The starting design is a 65-residue minibinder that lays three strands and a helix against prefoldin subunit 6 from Spirotrichea. All structures and outcomes described here come from computational prediction, and none has been checked by experiment.

Target sequence: MATQPPLPGKLGEIQKALEADVAEIKKIEAEFTKVYGARQTLIEKKNENEMVLSEFNLMDGEATVYKLVGPLLAKQDLPEAKSNVEKRIEFITREIERMDKLEVDFKSKIEEKRKNVMKLQEDFRRIAMQQQQAAAGGQPQ

Starting binder: MKKRLKKKKKKFIIIFMGSNGDIKIFIFFVPKDDDPEEAILEAKEFLLELKEKDPGTEGIIIERQ

Computed backbone of the complex, before any changes:
């Protein structure tokens, strides 16, 4: 079956650019989804650590902390245990902030690419109409 | 819960910290009249079961008055 070859010339260049931009948008959207999911997981971990810190802050010196070391429980220094949880919260908070920045960057890139796709689609329609008009005008009358 | 004896029960908190950074927190209460040793032993056995599945696990038990 004989078919038209791929679009030639300018229309072919625009179609290739459109396909590249659409593919890139889908790639960026997939990365955004991963970052969003990771951020939600980090929020959950932060909430759990804050609950632990809240329990430590309510202690008035009559609490005993045990750490599992192999098959044995060993008493642990309460200020050290509290500090470790605080450091975990600080680390998680910084990771959440990093995810927020990535989300903003991804949203900006997607919007920029969507605008370019819209322009390329309009250019495609305009040039296709011009070529159709030129072909019609060149036909035997 | 009986309000007239606020220190009638003591709070235990079991904190499981997995090798992948996951945290699980379990809270339970034991009457102060009871020997806490059994509660601590049960908490330890629970942590050991979790550690068997994830050997990089850290476990903490907090006995709060």
């Amino acid at each position: 079956m004989a078919t038209q070859p791929p679009l030639p010339g300018k229309l072919g260049e625009i179609q290739k650019a459109l396909e590249a931009d659409v593919a890139e948008i889908k790639k960026i959207e997939a990365e955004f989804t991963k970052v969003y999911g990771a951020r939600q997981t980090l929020i959950e971990k932060k909430n759990e650590n804050e609950m632990v810190l809240s329990e430590f802050n309510l202690m008035d010196g009559e609490a005993t902390v045990y750490k599992l070391v192999g098959p044995l429980l060993a008493k642990q220094d309460l200020p050290e245990a509290k500090s470790n949880v605080e450091k975990r919260i600080e680390f998680i908070t910084r990771e959440i902030e990093r995810m927020d920045k990535l989300e903003v960057d991804f949203k900006s890139k997607i919007e920029e690419k969507r605008k370019n796709v819209m322009k390329l689609q309009e250019d495609f329609r305009r040039i296709a109409m011009q070529q159709q008009q030129a072909a019609a005008g060149g036909q035997p009358q | 819960m009986k309000k007239r004896l606020k220190k009638k029960k003591k709070k235990f908190i079991i904190i499981f910290m997995g090798s992948n950074g996951d945290i699980k927190i379990f809270i339970f209460f034991v009457p102060k009249d009871d020997d806490p040793e059994e509660a601590i032993l049960e908490a330890k056995e629970f942590l050991l079961e979790l550690k068997e599945k994830d050997p990089g696990t850290e476990g903490i038990i907090i006995e709060r008055q």

The binder's third strand pairs with a target strand, with backbone hydrogen bonds from G59, I61 and E63 to target L68, Y66 and T64, respectively. Its first two strands face the target helix that carries K45, E48, V52 and E55, and the second also reaches target R88. The binder's own helix covers target Y66, L68 and L73. Each mutant is made from and compared with the reference, the best design up to that point, and mutations always refer to the binder.

## Mutant 1: I40→F, G59→Y, I62→S

In the reference, helix residue I40 rests on target Y66, G59 bonds to the backbone of target L68, and I62 sits among target F56, M59 and V65. Replacing all three is predicted to be harmful. The mutant cannot be placed reliably on the target. Serine may suit the nonpolar patch poorly, or the added rings may crowd the interface, but these effects cannot be separated.

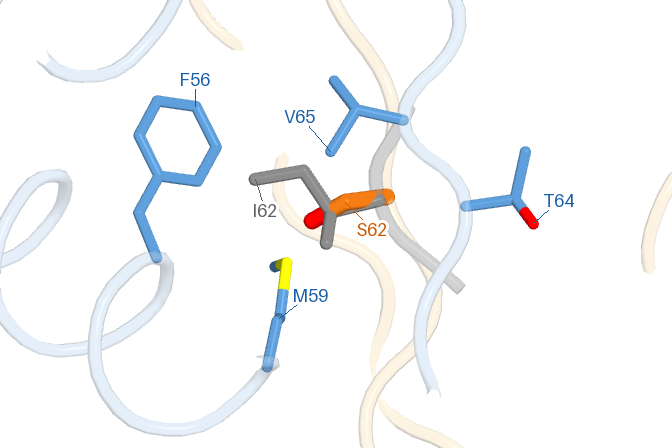
I62→S beside target F56, M59, T64 and V65, with the old side chain in gray, the new one in orange and target residues in blue. Each close-up shows one of several predicted models, with close polar atoms joined by dashes; some don't hold up in repeat predictions, and the text doesn't count them.

## Mutant 2: Q65→N

The binder's last residue, Q65, lies against target E62. Shortening it to asparagine leaves computed binding about level, and the reference stays. N65 keeps the contact and adds hydrogen bonds to the backbone of target E62, which perhaps count for little at a chain end.

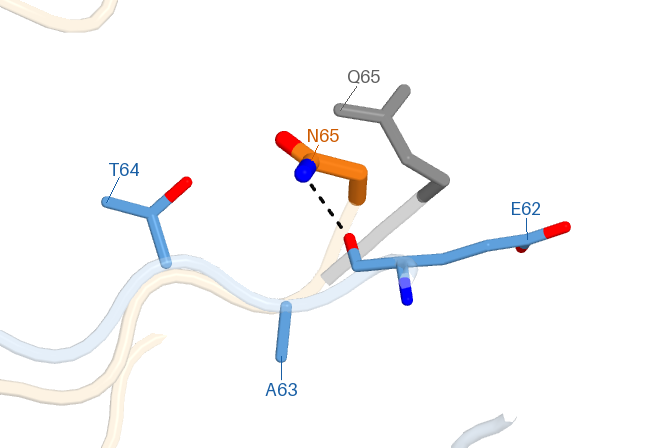
Q65→N near target E62, A63 and T64.

## Mutant 3: I23→K

On the second strand, I23 leans against target E48 and R88. With lysine here, predicted affinity decreases. The model gives no trustworthy pose, so the reason is an inference: isoleucine can cover the carbon stems of both charged residues, whereas lysine brings a positive charge close to target R88.

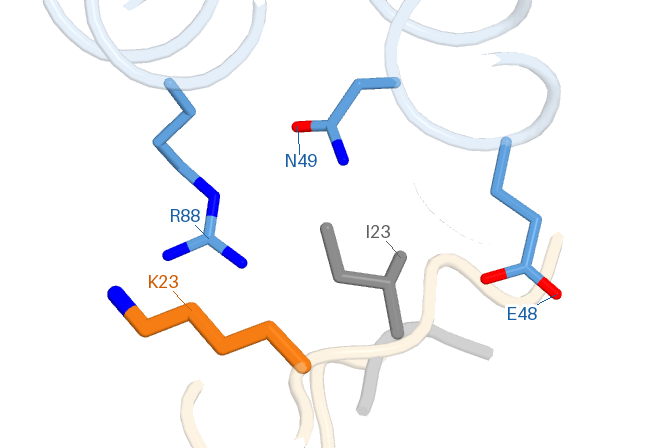
I23→K laid onto the earlier design's pose, with target E48, N49 and R88.

## Mutant 4: I61→V

I61 pairs with the backbone of target Y66 and touches both Y66 and L73. Trimming it to valine is predicted to be harmless, though it brings no gain and is not kept. V61 makes the same contacts, probably because it remains a branched, nonpolar residue suited to a strand.

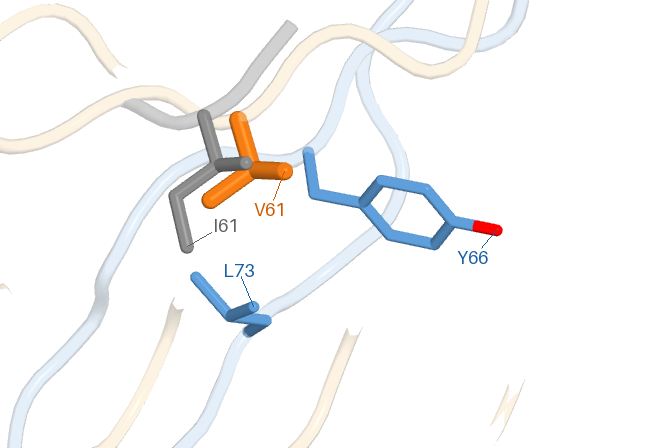
I61→V with target Y66 and L73.

## Mutant 5: I62→V

The same trim is applied to I62, which faces target F56, M59 and V65. The calculation rates this mutant about equal to the reference, which is retained. Its pose is uncertain, however, so whether valine preserves those contacts is unknown.

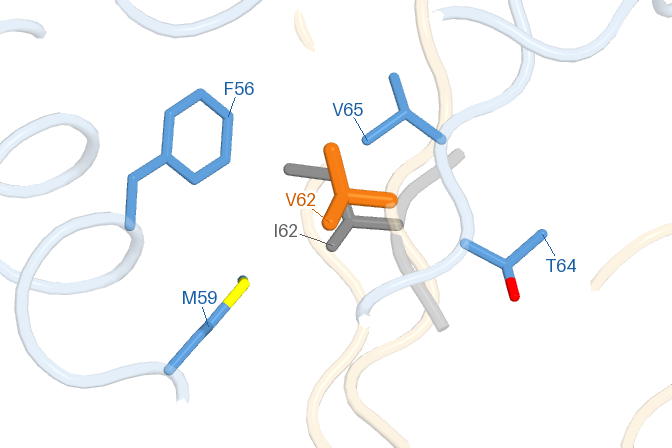
I62→V with target F56, M59, T64 and V65.

## Mutant 6: D22→Q

D22, on the second strand, forms a salt bridge with target K45. Predicted affinity hardly moves with neutral glutamine, and the reference stands. Q22 only grazes the lysine, suggesting that the salt bridge contributes little, as is common for charge pairs that compete with water.

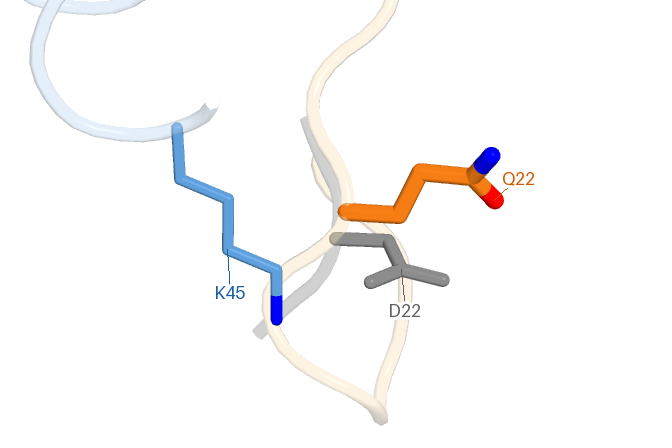
D22→Q beside target K45.

## Mutant 7: I13→V, K44→I, R64→Y

I13 on the first strand touches target E55, and K44 on the helix lies across target L68 and L73. R64 on the third strand forms a salt bridge with target E55 and contacts L58. Computed binding goes up, and the triple mutant becomes the reference.

V13 has only a glancing contact with target E55, I44 meets target P71, and Y64 hydrogen-bonds to target E55 while covering M59 and A63. Nearby, binder I40 shifts from target Y66 to L73, binder I61 trades target L73 for L68, and binder L48 leaves target L68. The new nonpolar contacts may explain the gain, but no single mutation can be credited.

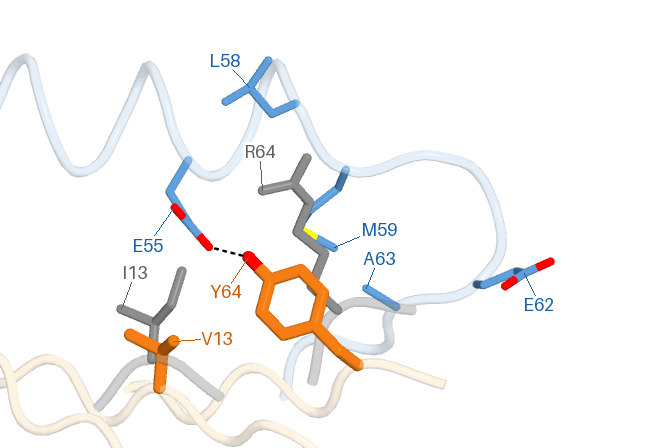
R64→Y and I13→V with target E55, L58, M59, E62 and A63.

## Mutant 8: E63→A, Y64→Q

E63 pairs with the backbone of target T64, while Y64 engages target E55, M59 and A63. The calculation disfavors this double mutation. Alanine keeps the backbone bond, but Q64 retains only a faint contact with target A63. A plausible reading is that the tyrosine's contacts are lost and the small alanine offers nothing in return.

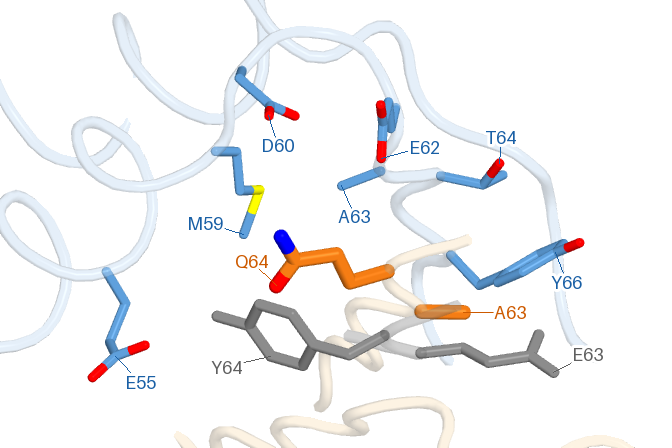
Y64→Q and E63→A with target residues including E55, M59, A63 and T64.

## Mutant 9: I40→L

In the current reference, I40 touches target L73. Its isomer leucine makes the design less likely to bind, by the model. L40 contacts target Y66 instead, while binder I44 and I61 leave target P71 and L68, respectively, for L73. The altered branching seems to reseat the helix, although the contacts alone do not show why that costs anything.

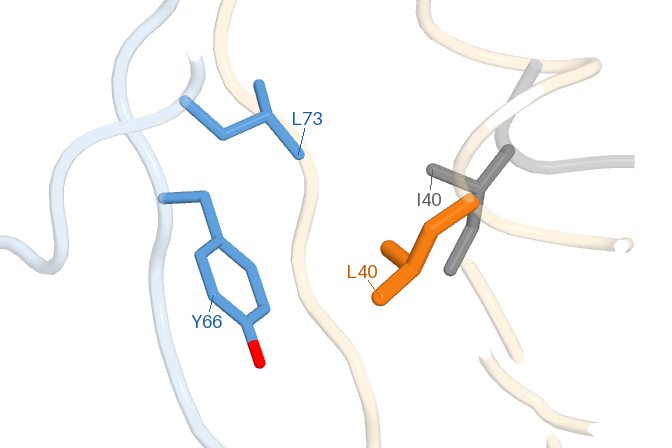
I40→L with target Y66 and L73, the old binder laid onto the new pose.

## Mutant 10: D22→S, Q65→N

D22 pairs its charge with target K45, and Q65 now both touches target E62 and bonds to its backbone. Together the mutations are predicted to be neutral, and neither is carried forward. S22 gives up the salt bridge and makes a backbone hydrogen bond to target R88, while N65 adds a bond to target E62. As in mutants 2 and 6, both positions appear tolerant.

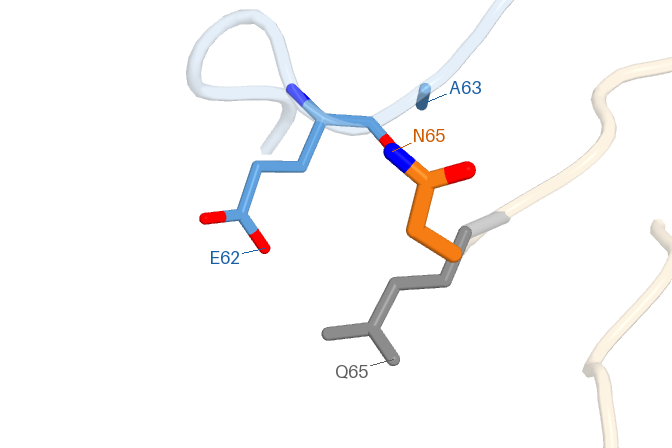
Q65→N beside target E62 and A63.

## Mutant 11: I62→V

This mutation returns in a background where I62 contacts target F56 and M59. Computed binding goes down. V62 still reaches target M59 but loses F56, so the missing methyl group probably matters in this pose. The neutral result of mutant 5 suggests that its value depends on the surrounding interface.

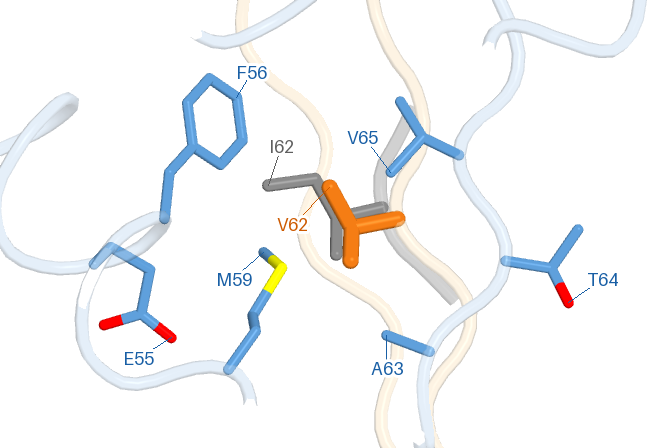
I62→V with target residues including F56, M59 and V65.

## Mutant 12: K11→Y, D22→Q, G59→I

K11 on the first strand and D22 form salt bridges with target E55 and K45, respectively, and G59 pairs with target L68. Predicted affinity decreases sharply, and no dependable pose emerges. Since D22→Q alone is neutral in the starting design, suspicion falls on the other two mutations. Bulk at position 59 may obstruct strand pairing, which would also fit mutant 1, but losing the K11 salt bridge could matter too.

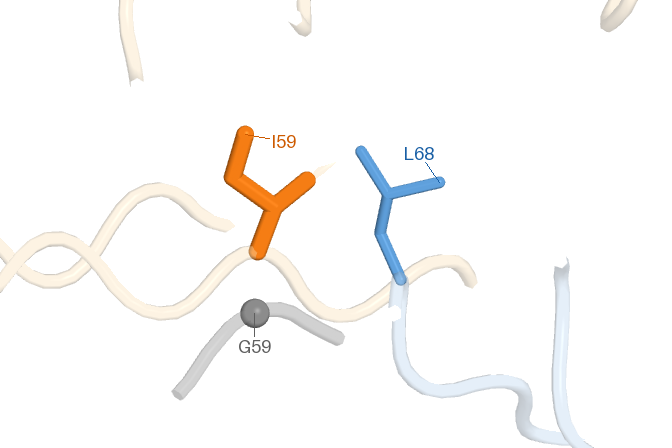
G59→I next to target L68.

## Mutant 13: I25→M

I25, on the second strand, only just reaches target V52 in the reference. Methionine is predicted to be helpful, and this mutant becomes the reference. M25 lies against both target V52 and E55. Its longer, flexible side chain probably spans a gap to the target helix that isoleucine leaves open.

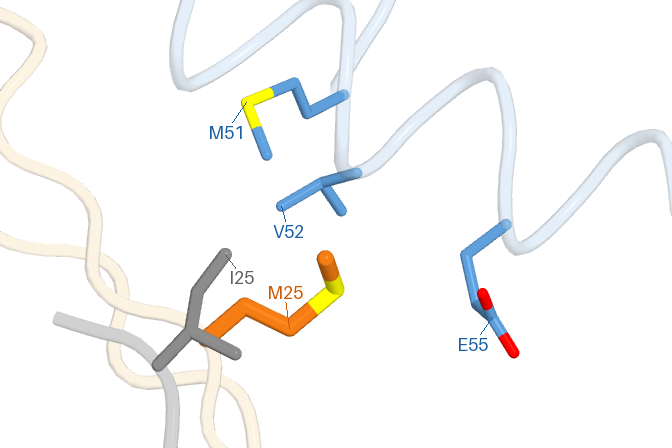
I25→M with target M51, V52 and E55.

## Mutant 14: I44→K

I44, which touches target P71, reverts to the original lysine. Computed binding is essentially unchanged, so isoleucine stays. K44 stretches over target L68 and L73 and hydrogen-bonds to the backbone of P71. Binder I40 and I61 gain contact with target Y66, and binder L48 takes over from I61 at target L68. The two arrangements seem equivalent, hinting that mutant 7 owes more to its other mutations.

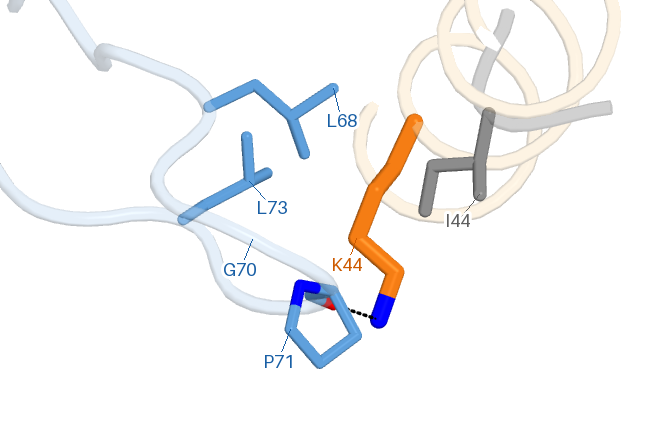
I44→K with target L68, G70, P71 and L73.

## Mutant 15: E63→I, Y64→Q

E63 contributes only its backbone bond to target T64, and Y64 contacts target E55, M59 and A63. The pair of mutations is favored by the calculation and enters the reference.

I63 keeps the backbone bond and adds contact with the ring of target Y66, while Q64 touches target M59 and hydrogen-bonds to D60. Binder V13, I27 and I62 gain contacts with target M59, E55 and V65, respectively, and binder Q65 lets go of target E62. Mutant 8 has the same glutamine beside alanine, so the strand-favoring, nonpolar isoleucine is the likelier source of the gain, although the backgrounds also differ at position 25.

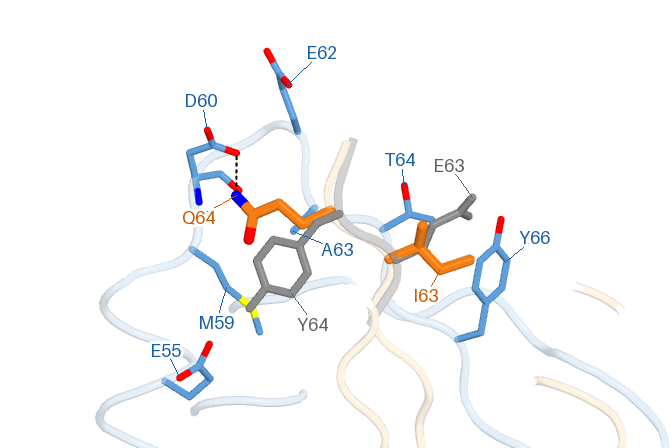
Y64→Q and E63→I with target residues including M59, D60, T64 and Y66.

## Mutant 16: V13→R, Q64→N

V13 sits against target E55 and M59, and Q64 links target M59 and D60. By the model, the double mutant is less likely to bind. R13 keeps contact with target M59 and forms a salt bridge with E55, but binder K11 and I27 lose their hold on that glutamate. The shorter N64 loses the bond to target D60 and merely brushes M59 and A63. Arginine may simply displace an existing partner, though either mutation could carry the cost.

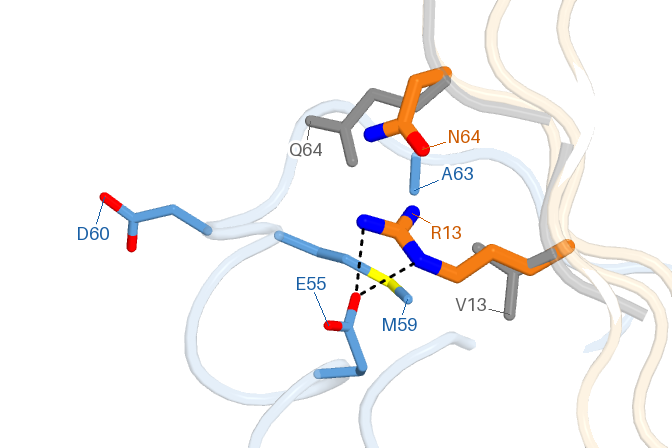
V13→R and Q64→N with target E55, M59, D60 and A63.

## The resulting design

The best design is mutant 15, which differs from the start by I13→V, I25→M, K44→I, E63→I and R64→Q. Its computed binding is far better than that of the starting design, and its interface is modelled with confidence.

Final binder: MKKRLKKKKKKFVIIFMGSNGDIKMFIFFVPKDDDPEEAILEAIEFLLELKEKDPGTEGIIIIQQ

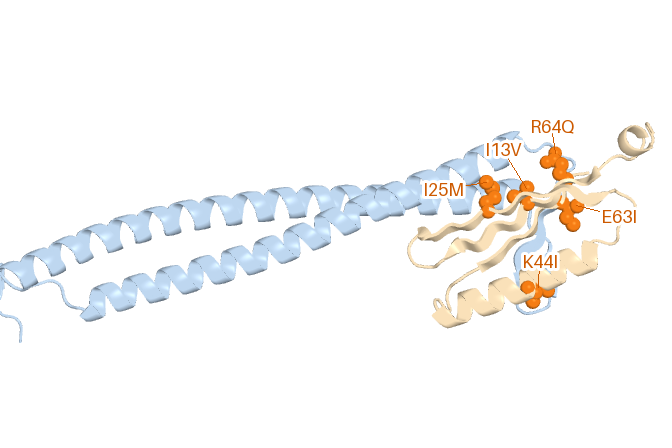
The whole final complex, with the target in pale blue, the binder in pale orange and side chains that differ from the start as orange spheres.

The predictions favor a binder that pairs its backbone at positions 59, 61 and 63 with target L68, Y66 and T64, and lines that strand with branched nonpolar side chains. Isoleucine or valine serves at 61, while isoleucine is preferred at 62, against target F56, M59 and V65, and apparently at 63, against target Y66. Glutamine at 64 is favored in company with that last isoleucine. Facing the target helix, the preferred binder has isoleucine at 23, methionine at 25 to reach target V52 and E55, and a small valine at 13 beside the salt bridge from K11 to target E55. On the binder helix, isoleucine is favored at 40, while 44 accepts isoleucine or lysine.

The calculations disfavor lysine at binder position 23, leucine at 40 and, in the later interface, valine at 62. Bulky residues at 59, tyrosine at 11, and arginine at 13 with asparagine at 64 also warrant caution, though each appears only in combination. The polar substitutions tried at 22 and 65 change little, so predicted gains on this target seem to come more from well-fitted nonpolar contact than from extra polar bonds at the edges.